# Fitting a helical minibinder to a DUF6265 family protein

The starting design is a helical minibinder of 85 residues with no reliably predicted position on its target, a DUF6265 family protein from Fulvivirga. Every structure and binding outcome described here is computed, not measured.

Target sequence: MKATNSIGTIMAAAISFFLINPVSAQEKEFNIDNYQWLVGHWIGDGFGGVSEELWAPPVDGVMMGMYRNVQNGKVSFYELINLSKEGMRLKHFKSDLVAWEDKEEMVKFELLDFDDNTLVFDALKIYKVDIDNIKMELRLNNKGEIKIETFQFARQK

Starting binder: RRLSADLSDEDVRELAPMFRRMLPIAEKLVEHVPAAHRSELRIMISILEADLEDFEEGGSSDLEEIMERMQALIEAFIEAFFDDR

Predicted structure:
């Protein structure tokens, strides 16, 4: 397979492209309905306080969630969250509902991988431990080092 | 994490008002750091705000922990400002 920058090289690349891409290029499809185990009310830890999440069933390919952080009985902040095949999109709010992000801005976590029990984003991982227990791992920069903030959530019934 | 020495009653009385004035300044300063650092800094500020409010109301928040979080916030700002330099 020794090829120079010749017509033979161009044709070999084109043939390889067609043999590989048309059939095997189909990606694993994300289906939000497979993650209905996230639906419900969750209480856990995080940031040294109490974390709470509520997740609604999917509508039109999107699950909506909210997050609340409580420090010593005081709300520190809220989040409103959309989860879809596009990843996770969210905005943060003060306890009086004034948003952190400007009108057109939001935080984005890009979906990198998934299986039946796990969602992996560029800076966040969510996985089901069992039907009543979920763990989340958030990657943070802290003093120039990578730090993982871990949230252990238990389903509230 | 403990500070080196026990603070005097006068020192304690002056620290919380000082922190209260610093938090709005820090919140405005966040707008001047690279965008990749802003959410983390705002989380730290929001947690500090809640703890300080509880302390000011006579709740269970520990001033020593608030001081440690304030120091961590200052260090995080320094890192954010020098990240691209």

Each variant is made from, and compared with, the best design so far, called the parent sequence. Residues belong to the binder unless identified as the target's.

## The second helix and its neighbours

Asp54→Glu/Ser61→Phe ranks worse than the starting design. It lengthens an acidic side chain on helix 2 and puts an aromatic ring in the following loop. Neither design has a dependable pose, so contacts cannot explain the result.

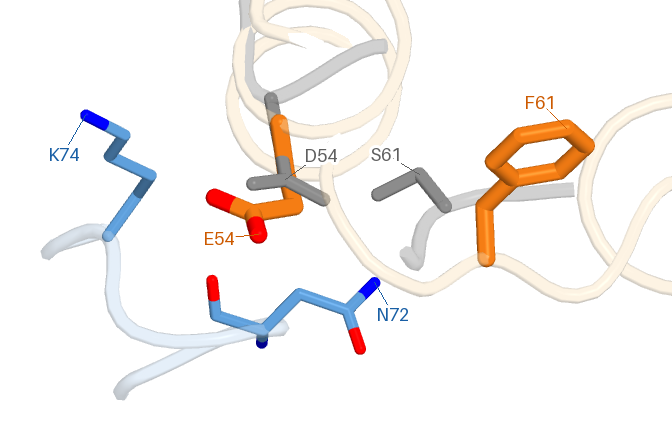
Asp54→Glu/Ser61→Phe near target Asn72 and Lys74, with old side chains in gray, new ones in orange and target residues in blue. The close-ups each come from a single predicted structure, whose polar contacts are dashed; the description keeps to bonds found in a majority of the models.

Ile43→Lys/Asp51→Thr/Ser61→Ala is predicted to bind worse. Helix 2 trades a hydrophobic residue for a positive charge and loses an acid, while the loop loses a hydroxyl. Placement remains uncertain, and the starting design stays the parent sequence.

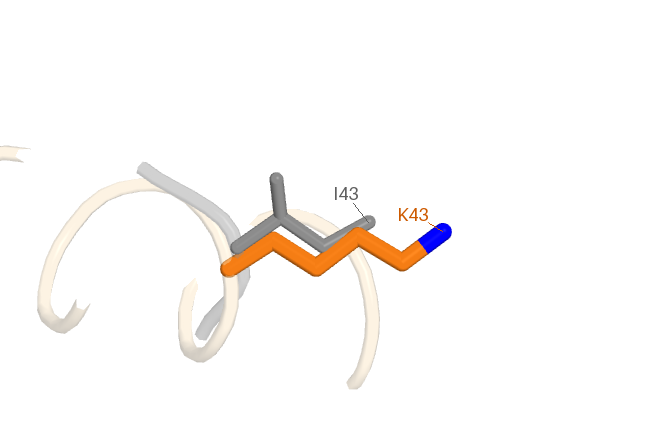
Ile43→Lys, with the old binder laid onto the new pose and no target residue near enough to draw.

Ile47→Phe/Glu79→Tyr ranks better and becomes the parent sequence. A defined pose now appears. On helix 2, the binder's Phe47 rests against the target's Phe47, Gln71, Ser76 and Phe77, while Tyr79 on helix 3 lies against target loop residues Lys143 and Gly144. Broad aromatic rings plausibly anchor the two helices, although their contributions cannot be separated.

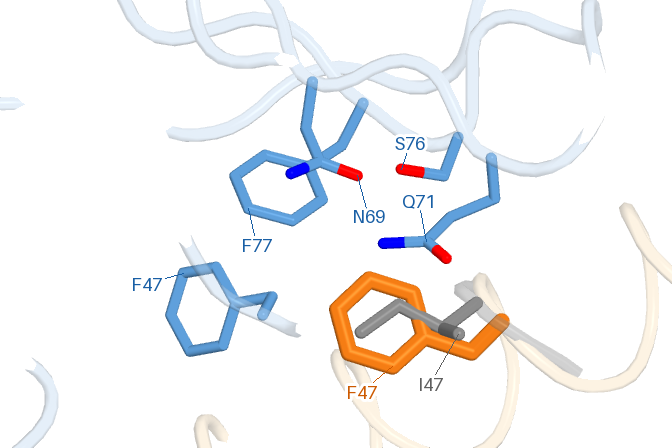
Ile47→Phe among target Phe47, Asn69, Gln71, Ser76 and Phe77.

With Glu40→Gln/Ile43→Met, predicted binding is improved, and both mutations are kept. Ile43 touches target Trp100, whereas the longer, flexible methionine also reaches target Phe47 and Phe77. Glu40 contacts target Asn142 and hydrogen-bonds to the backbone of target Lys143, but Gln40 only brushes target residues 140 to 142. Fuller coverage of the aromatic patch may outweigh that loss.

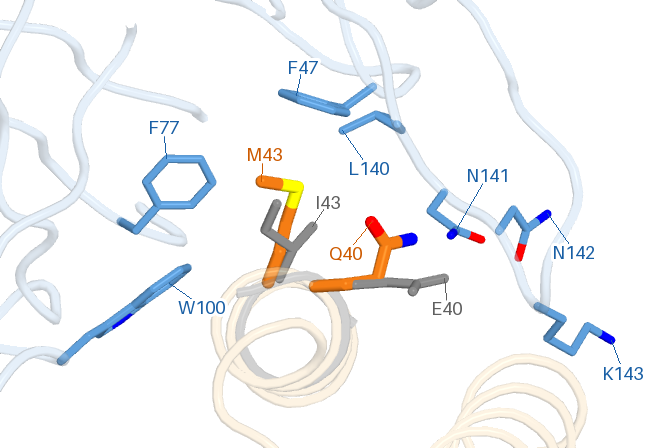
Ile43→Met and Glu40→Gln beside target Phe47, Phe77, Trp100 and Leu140 through Lys143.

Ala35→Lys/Ser46→Ala/Ser61→Ala is expected to enhance affinity and is carried forward. Ala35, early in helix 2, has no lasting partner, while lysine forms a salt bridge with target Glu105. Position 46 stays against target Ser76 without its hydroxyl, and position 61 gives up a hydrogen bond to target Asn72. The new charge pair is a plausible contributor, though it is not tested alone.

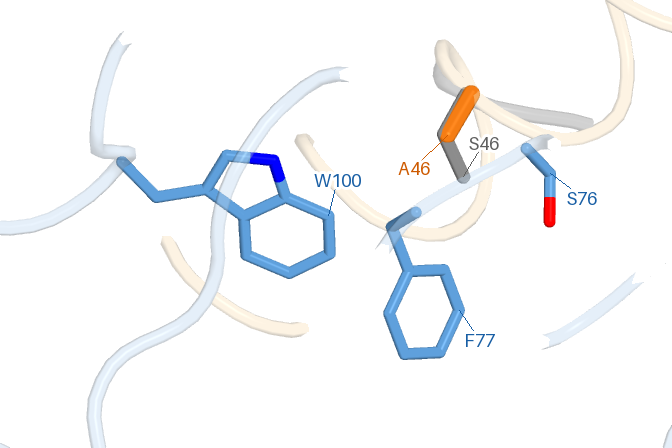
Ser46→Ala next to target Ser76, Phe77 and Trp100.

Lys35→Phe/Ala61→Met ranks worse and is dropped. Phenylalanine touches target Glu105 but cannot pair with its charge, and methionine, like alanine, only grazes target Asn72. Elsewhere, Ala50 and Asp54 lose contact with target Ser76 and Lys74, respectively. A new salt bridge from Glu53 to target Lys74 apparently fails to compensate.

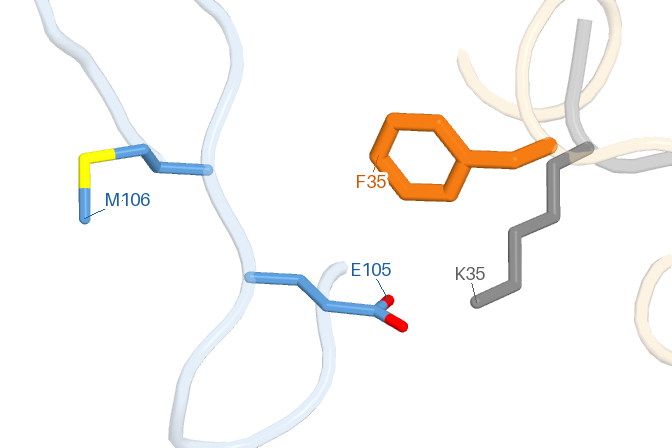
Lys35→Phe beside target Glu105 and Met106.

## The face against the target's strands

Gln40→Asn/Phe47→Asn is predicted to bind far worse. In the parent sequence, Gln40 now hydrogen-bonds to target Asn142 and the backbone of target Asn141, and the binder's Phe47 meets the aromatic patch. The variant has no reliable pose. A small polar amide is probably a poor partner for those rings, though shortening residue 40 may also matter.

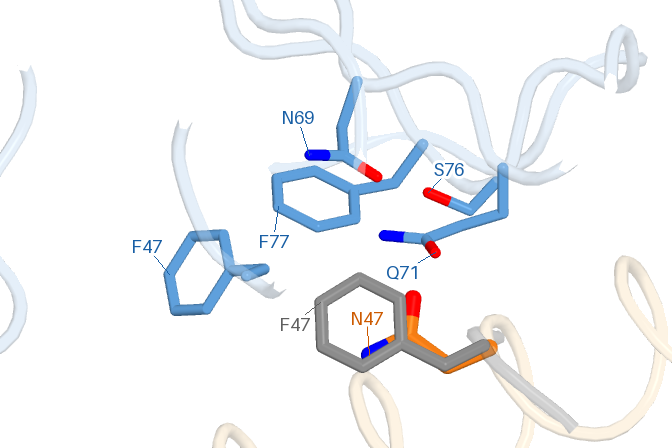
Phe47→Asn, laid onto the earlier design's pose, with target Phe47, Gln71, Ser76 and Phe77.

For Ala46→Asp/Ala50→Ile/Asp51→Asn, predicted binding is sharply reduced. Both alanines sit against target Ser76. Asp46 hydrogen-bonds to that serine and touches target Trp100, Ile50 meets target Gln71 and Lys74 instead, and Asn51 loses the hydrogen bond to target Asn72. The binder's Phe47 also leaves target Ser76, and Arg38 and Arg42 replace Lys35 at target Glu105. These shifts suggest that added bulk and charge displace a closely seated helix.

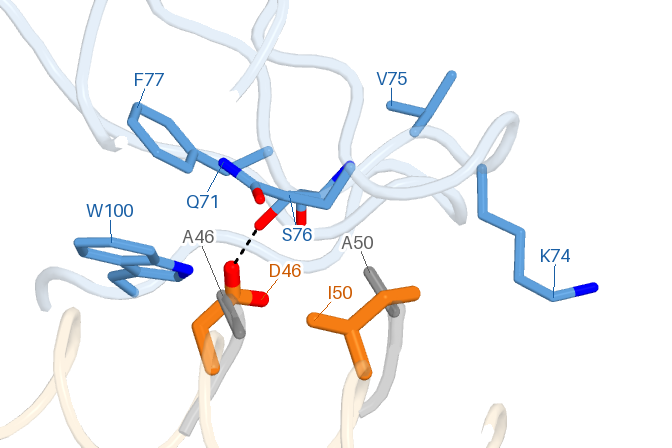
Ala46→Asp and Ala50→Ile facing target Gln71, Lys74, Ser76 and Trp100.

Met18→Ile/Met43→Arg/Glu56→Arg is expected to reduce affinity. Positions 18, on helix 1, and 56, on helix 2, have no persistent target contact before or after. Arg43 reaches the same target rings as methionine, so the cost may lie in bringing a charge into hydrophobic surroundings.

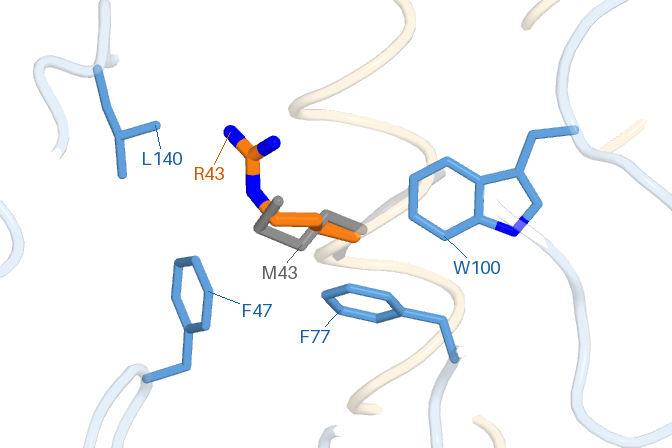
Met43→Arg among target Phe47, Phe77, Trp100 and Leu140.

## The target's loops and the surface between them

Asp54→Thr/Tyr79→Arg ranks far worse. Threonine keeps aspartate's contact with target Asn72 and adds a hydrogen bond to its backbone, but leaves target Lys74. Arg79 loses tyrosine's packing and backbone hydrogen bond at target Gly144, and its positive charge may be unwelcome against target Lys143.

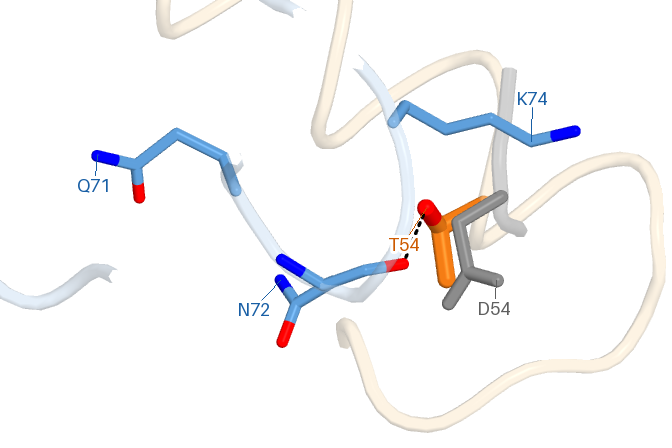
Asp54→Thr near target Gln71, Asn72 and Lys74.

With Arg42→Leu/Ala50→Gly/Tyr79→Leu, predicted binding is greatly reduced, and the pose becomes uncertain. In the parent sequence, Arg42 lies against target Trp100 and hydrogen-bonds to its backbone, much as Tyr79 does with target Gly144. Leucine side chains can make neither bond. Glycine removes the methyl group facing target Ser76 and tends to destabilize helices, so any of these mutations could contribute.

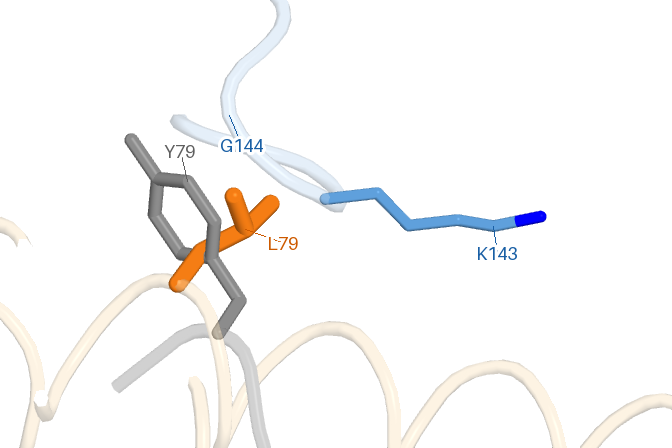
Tyr79→Leu with target Lys143 and Gly144.

Phe47→Leu/Glu53→Ser leaves predicted binding essentially unchanged, and the parent sequence is retained. Leucine still meets target Phe47 and Gln71 but not target Ser76 or Phe77, while Ser53 stays against target Lys74. Ala46 now touches target Phe77, and Gln40 and Met43 reach target Leu140, which may compensate. Hydrogen bonds from Gln40, Arg42 and Tyr79 disappear without a net penalty. Position 47 therefore seems to need hydrophobic character more than a ring.

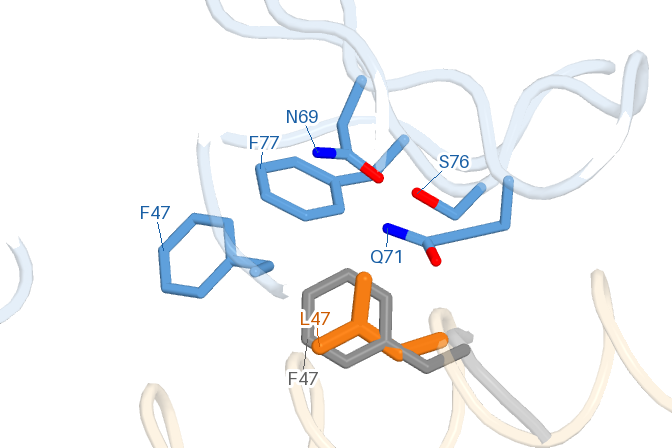
Phe47→Leu among target Phe47, Gln71, Ser76 and Phe77.

Glu57→Lys/Tyr79→Asp is predicted to bind much worse. Reversing the charge at 57, late in helix 2, removes a salt bridge with target Lys74. Asp79 pairs with target Lys143, but Glu75 loses its own bridge to that lysine, and the contact with target Gly144 disappears. The new salt bridge thus appears to be only an exchange.

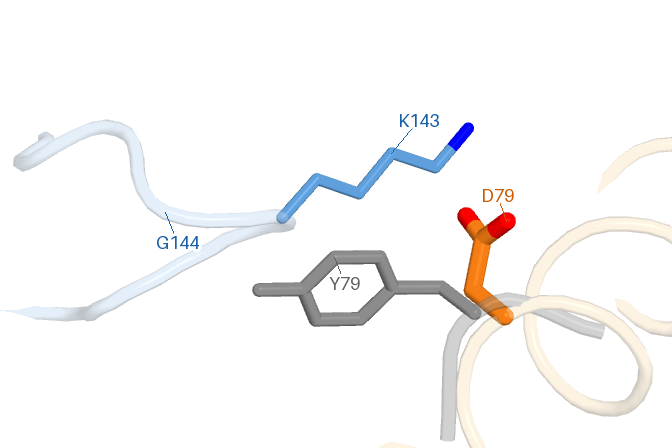
Tyr79→Asp beside target Lys143 and Gly144.

Asp54→Asn/Ala72→Asp ranks better and becomes the parent sequence. Asn54 gives up contact with target Lys74 and hydrogen-bonds to the backbone of target Asn72, while Glu53 gains a salt bridge to that lysine. On helix 3, Asp72 pairs with target Lys143 where alanine has no stable partner. Thr54 makes similar contacts in a variant that ranks far worse, so the backbone bond alone does not guarantee a gain.

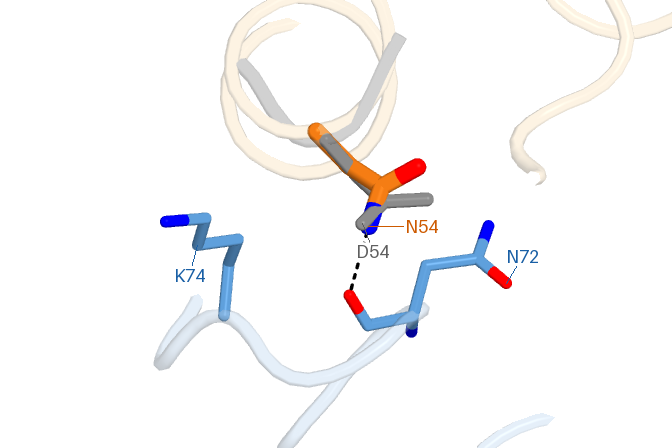
Asp54→Asn next to target Asn72 and Lys74.

Met43→Leu/Tyr79→Glu is expected to reduce affinity substantially. Leucine keeps methionine's aromatic partners, whereas Glu79 stays against target Lys143 but loses target Gly144. The contacts point toward the missing tyrosine, although a poorer fit of branched leucine cannot be excluded.

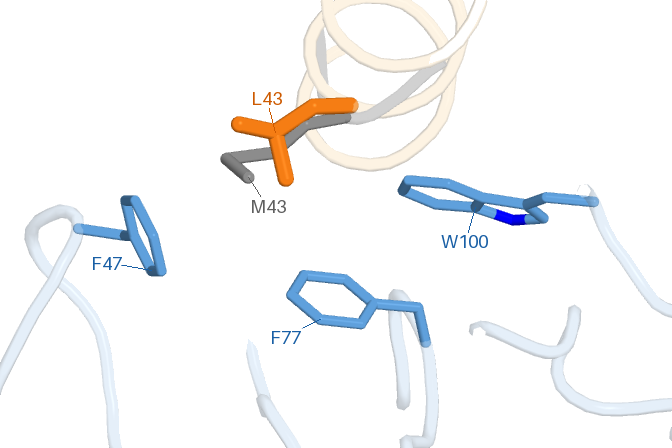
Met43→Leu against target Phe47, Phe77 and Trp100.

For Leu48→Ile/Asp51→Ser/Ala76→Ser, predicted binding is improved, and all three mutations are kept. Position 48 has no regular target contact either way, Ser51 preserves the hydrogen bond to target Asn72, and the binder's Ser76 touches target Lys143 more lightly than alanine does. Gains appear elsewhere: Ala50 meets target Lys74, Ala61 settles against target Asn72, and Arg69 hydrogen-bonds to the backbone of target Phe47. A subtle reseating of the binder may explain the result.

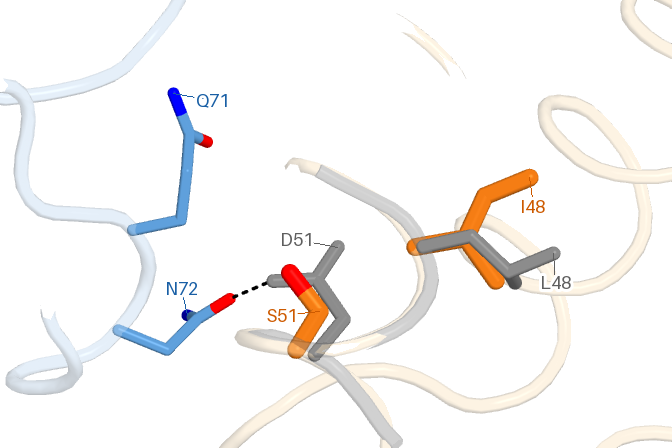
Asp51→Ser and Leu48→Ile with target Gln71 and Asn72.

Glu75→Gly/Tyr79→Lys ranks worse. Glycine removes a salt bridge from helix 3 to target Lys143 and may loosen the helix. Lys79 loses contact with target Gly144 and brings a like charge to target Lys143, so both mutations plausibly weaken the modelled hold on this loop.

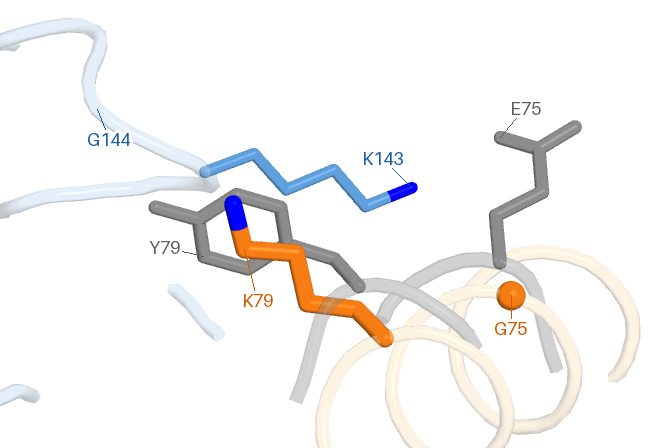
Tyr79→Lys and Glu75→Gly near target Lys143 and Gly144.

## The whole interface

The best design overall is the parent sequence formed by adding Leu48→Ile/Asp51→Ser/Ala76→Ser. It also carries Lys35, Gln40, Met43, Ala46, Phe47, Asn54, Ala61, Asp72 and Tyr79 from earlier variants. It ranks far better than the starting design, and its interface is predicted with confidence.

Final binder: RRLSADLSDEDVRELAPMFRRMLPIAEKLVEHVPKAHRSQLRMMIAFIEASLENFEEGGSADLEEIMERMQDLIESFIYAFFDDR

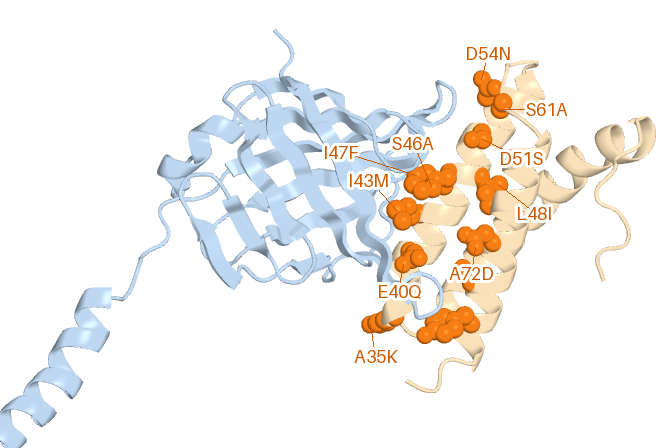
The final complex, with the target in pale blue, the binder in pale orange and side chains that differ from the start as orange spheres.

Because the mutations come in groups, preferences at single positions remain inferences. The predictions favor a hydrophobic centre on helix 2, with methionine at 43 and phenylalanine or leucine at 47, facing the patch formed by target Phe47, Phe77 and Trp100. Alanines at 46 and 50 suit the close approach to target Ser76, and small neutral polar residues at 51 and 54 suit target Asn72.

Around that centre, the predictions favor complementary charges: Lys35 for target Glu105, Glu57 and the more dispensable Glu53 for target Lys74, and Asp72 and Glu75 for target Lys143. They also favor tyrosine at 79, against target Lys143 and Gly144, since every variant that replaces it ranks worse. The changes they argue against are a charge at 43, a small polar residue at 47, added bulk at 46 and 50, glycine in the contacting helices, and positive side chains facing the target's lysines.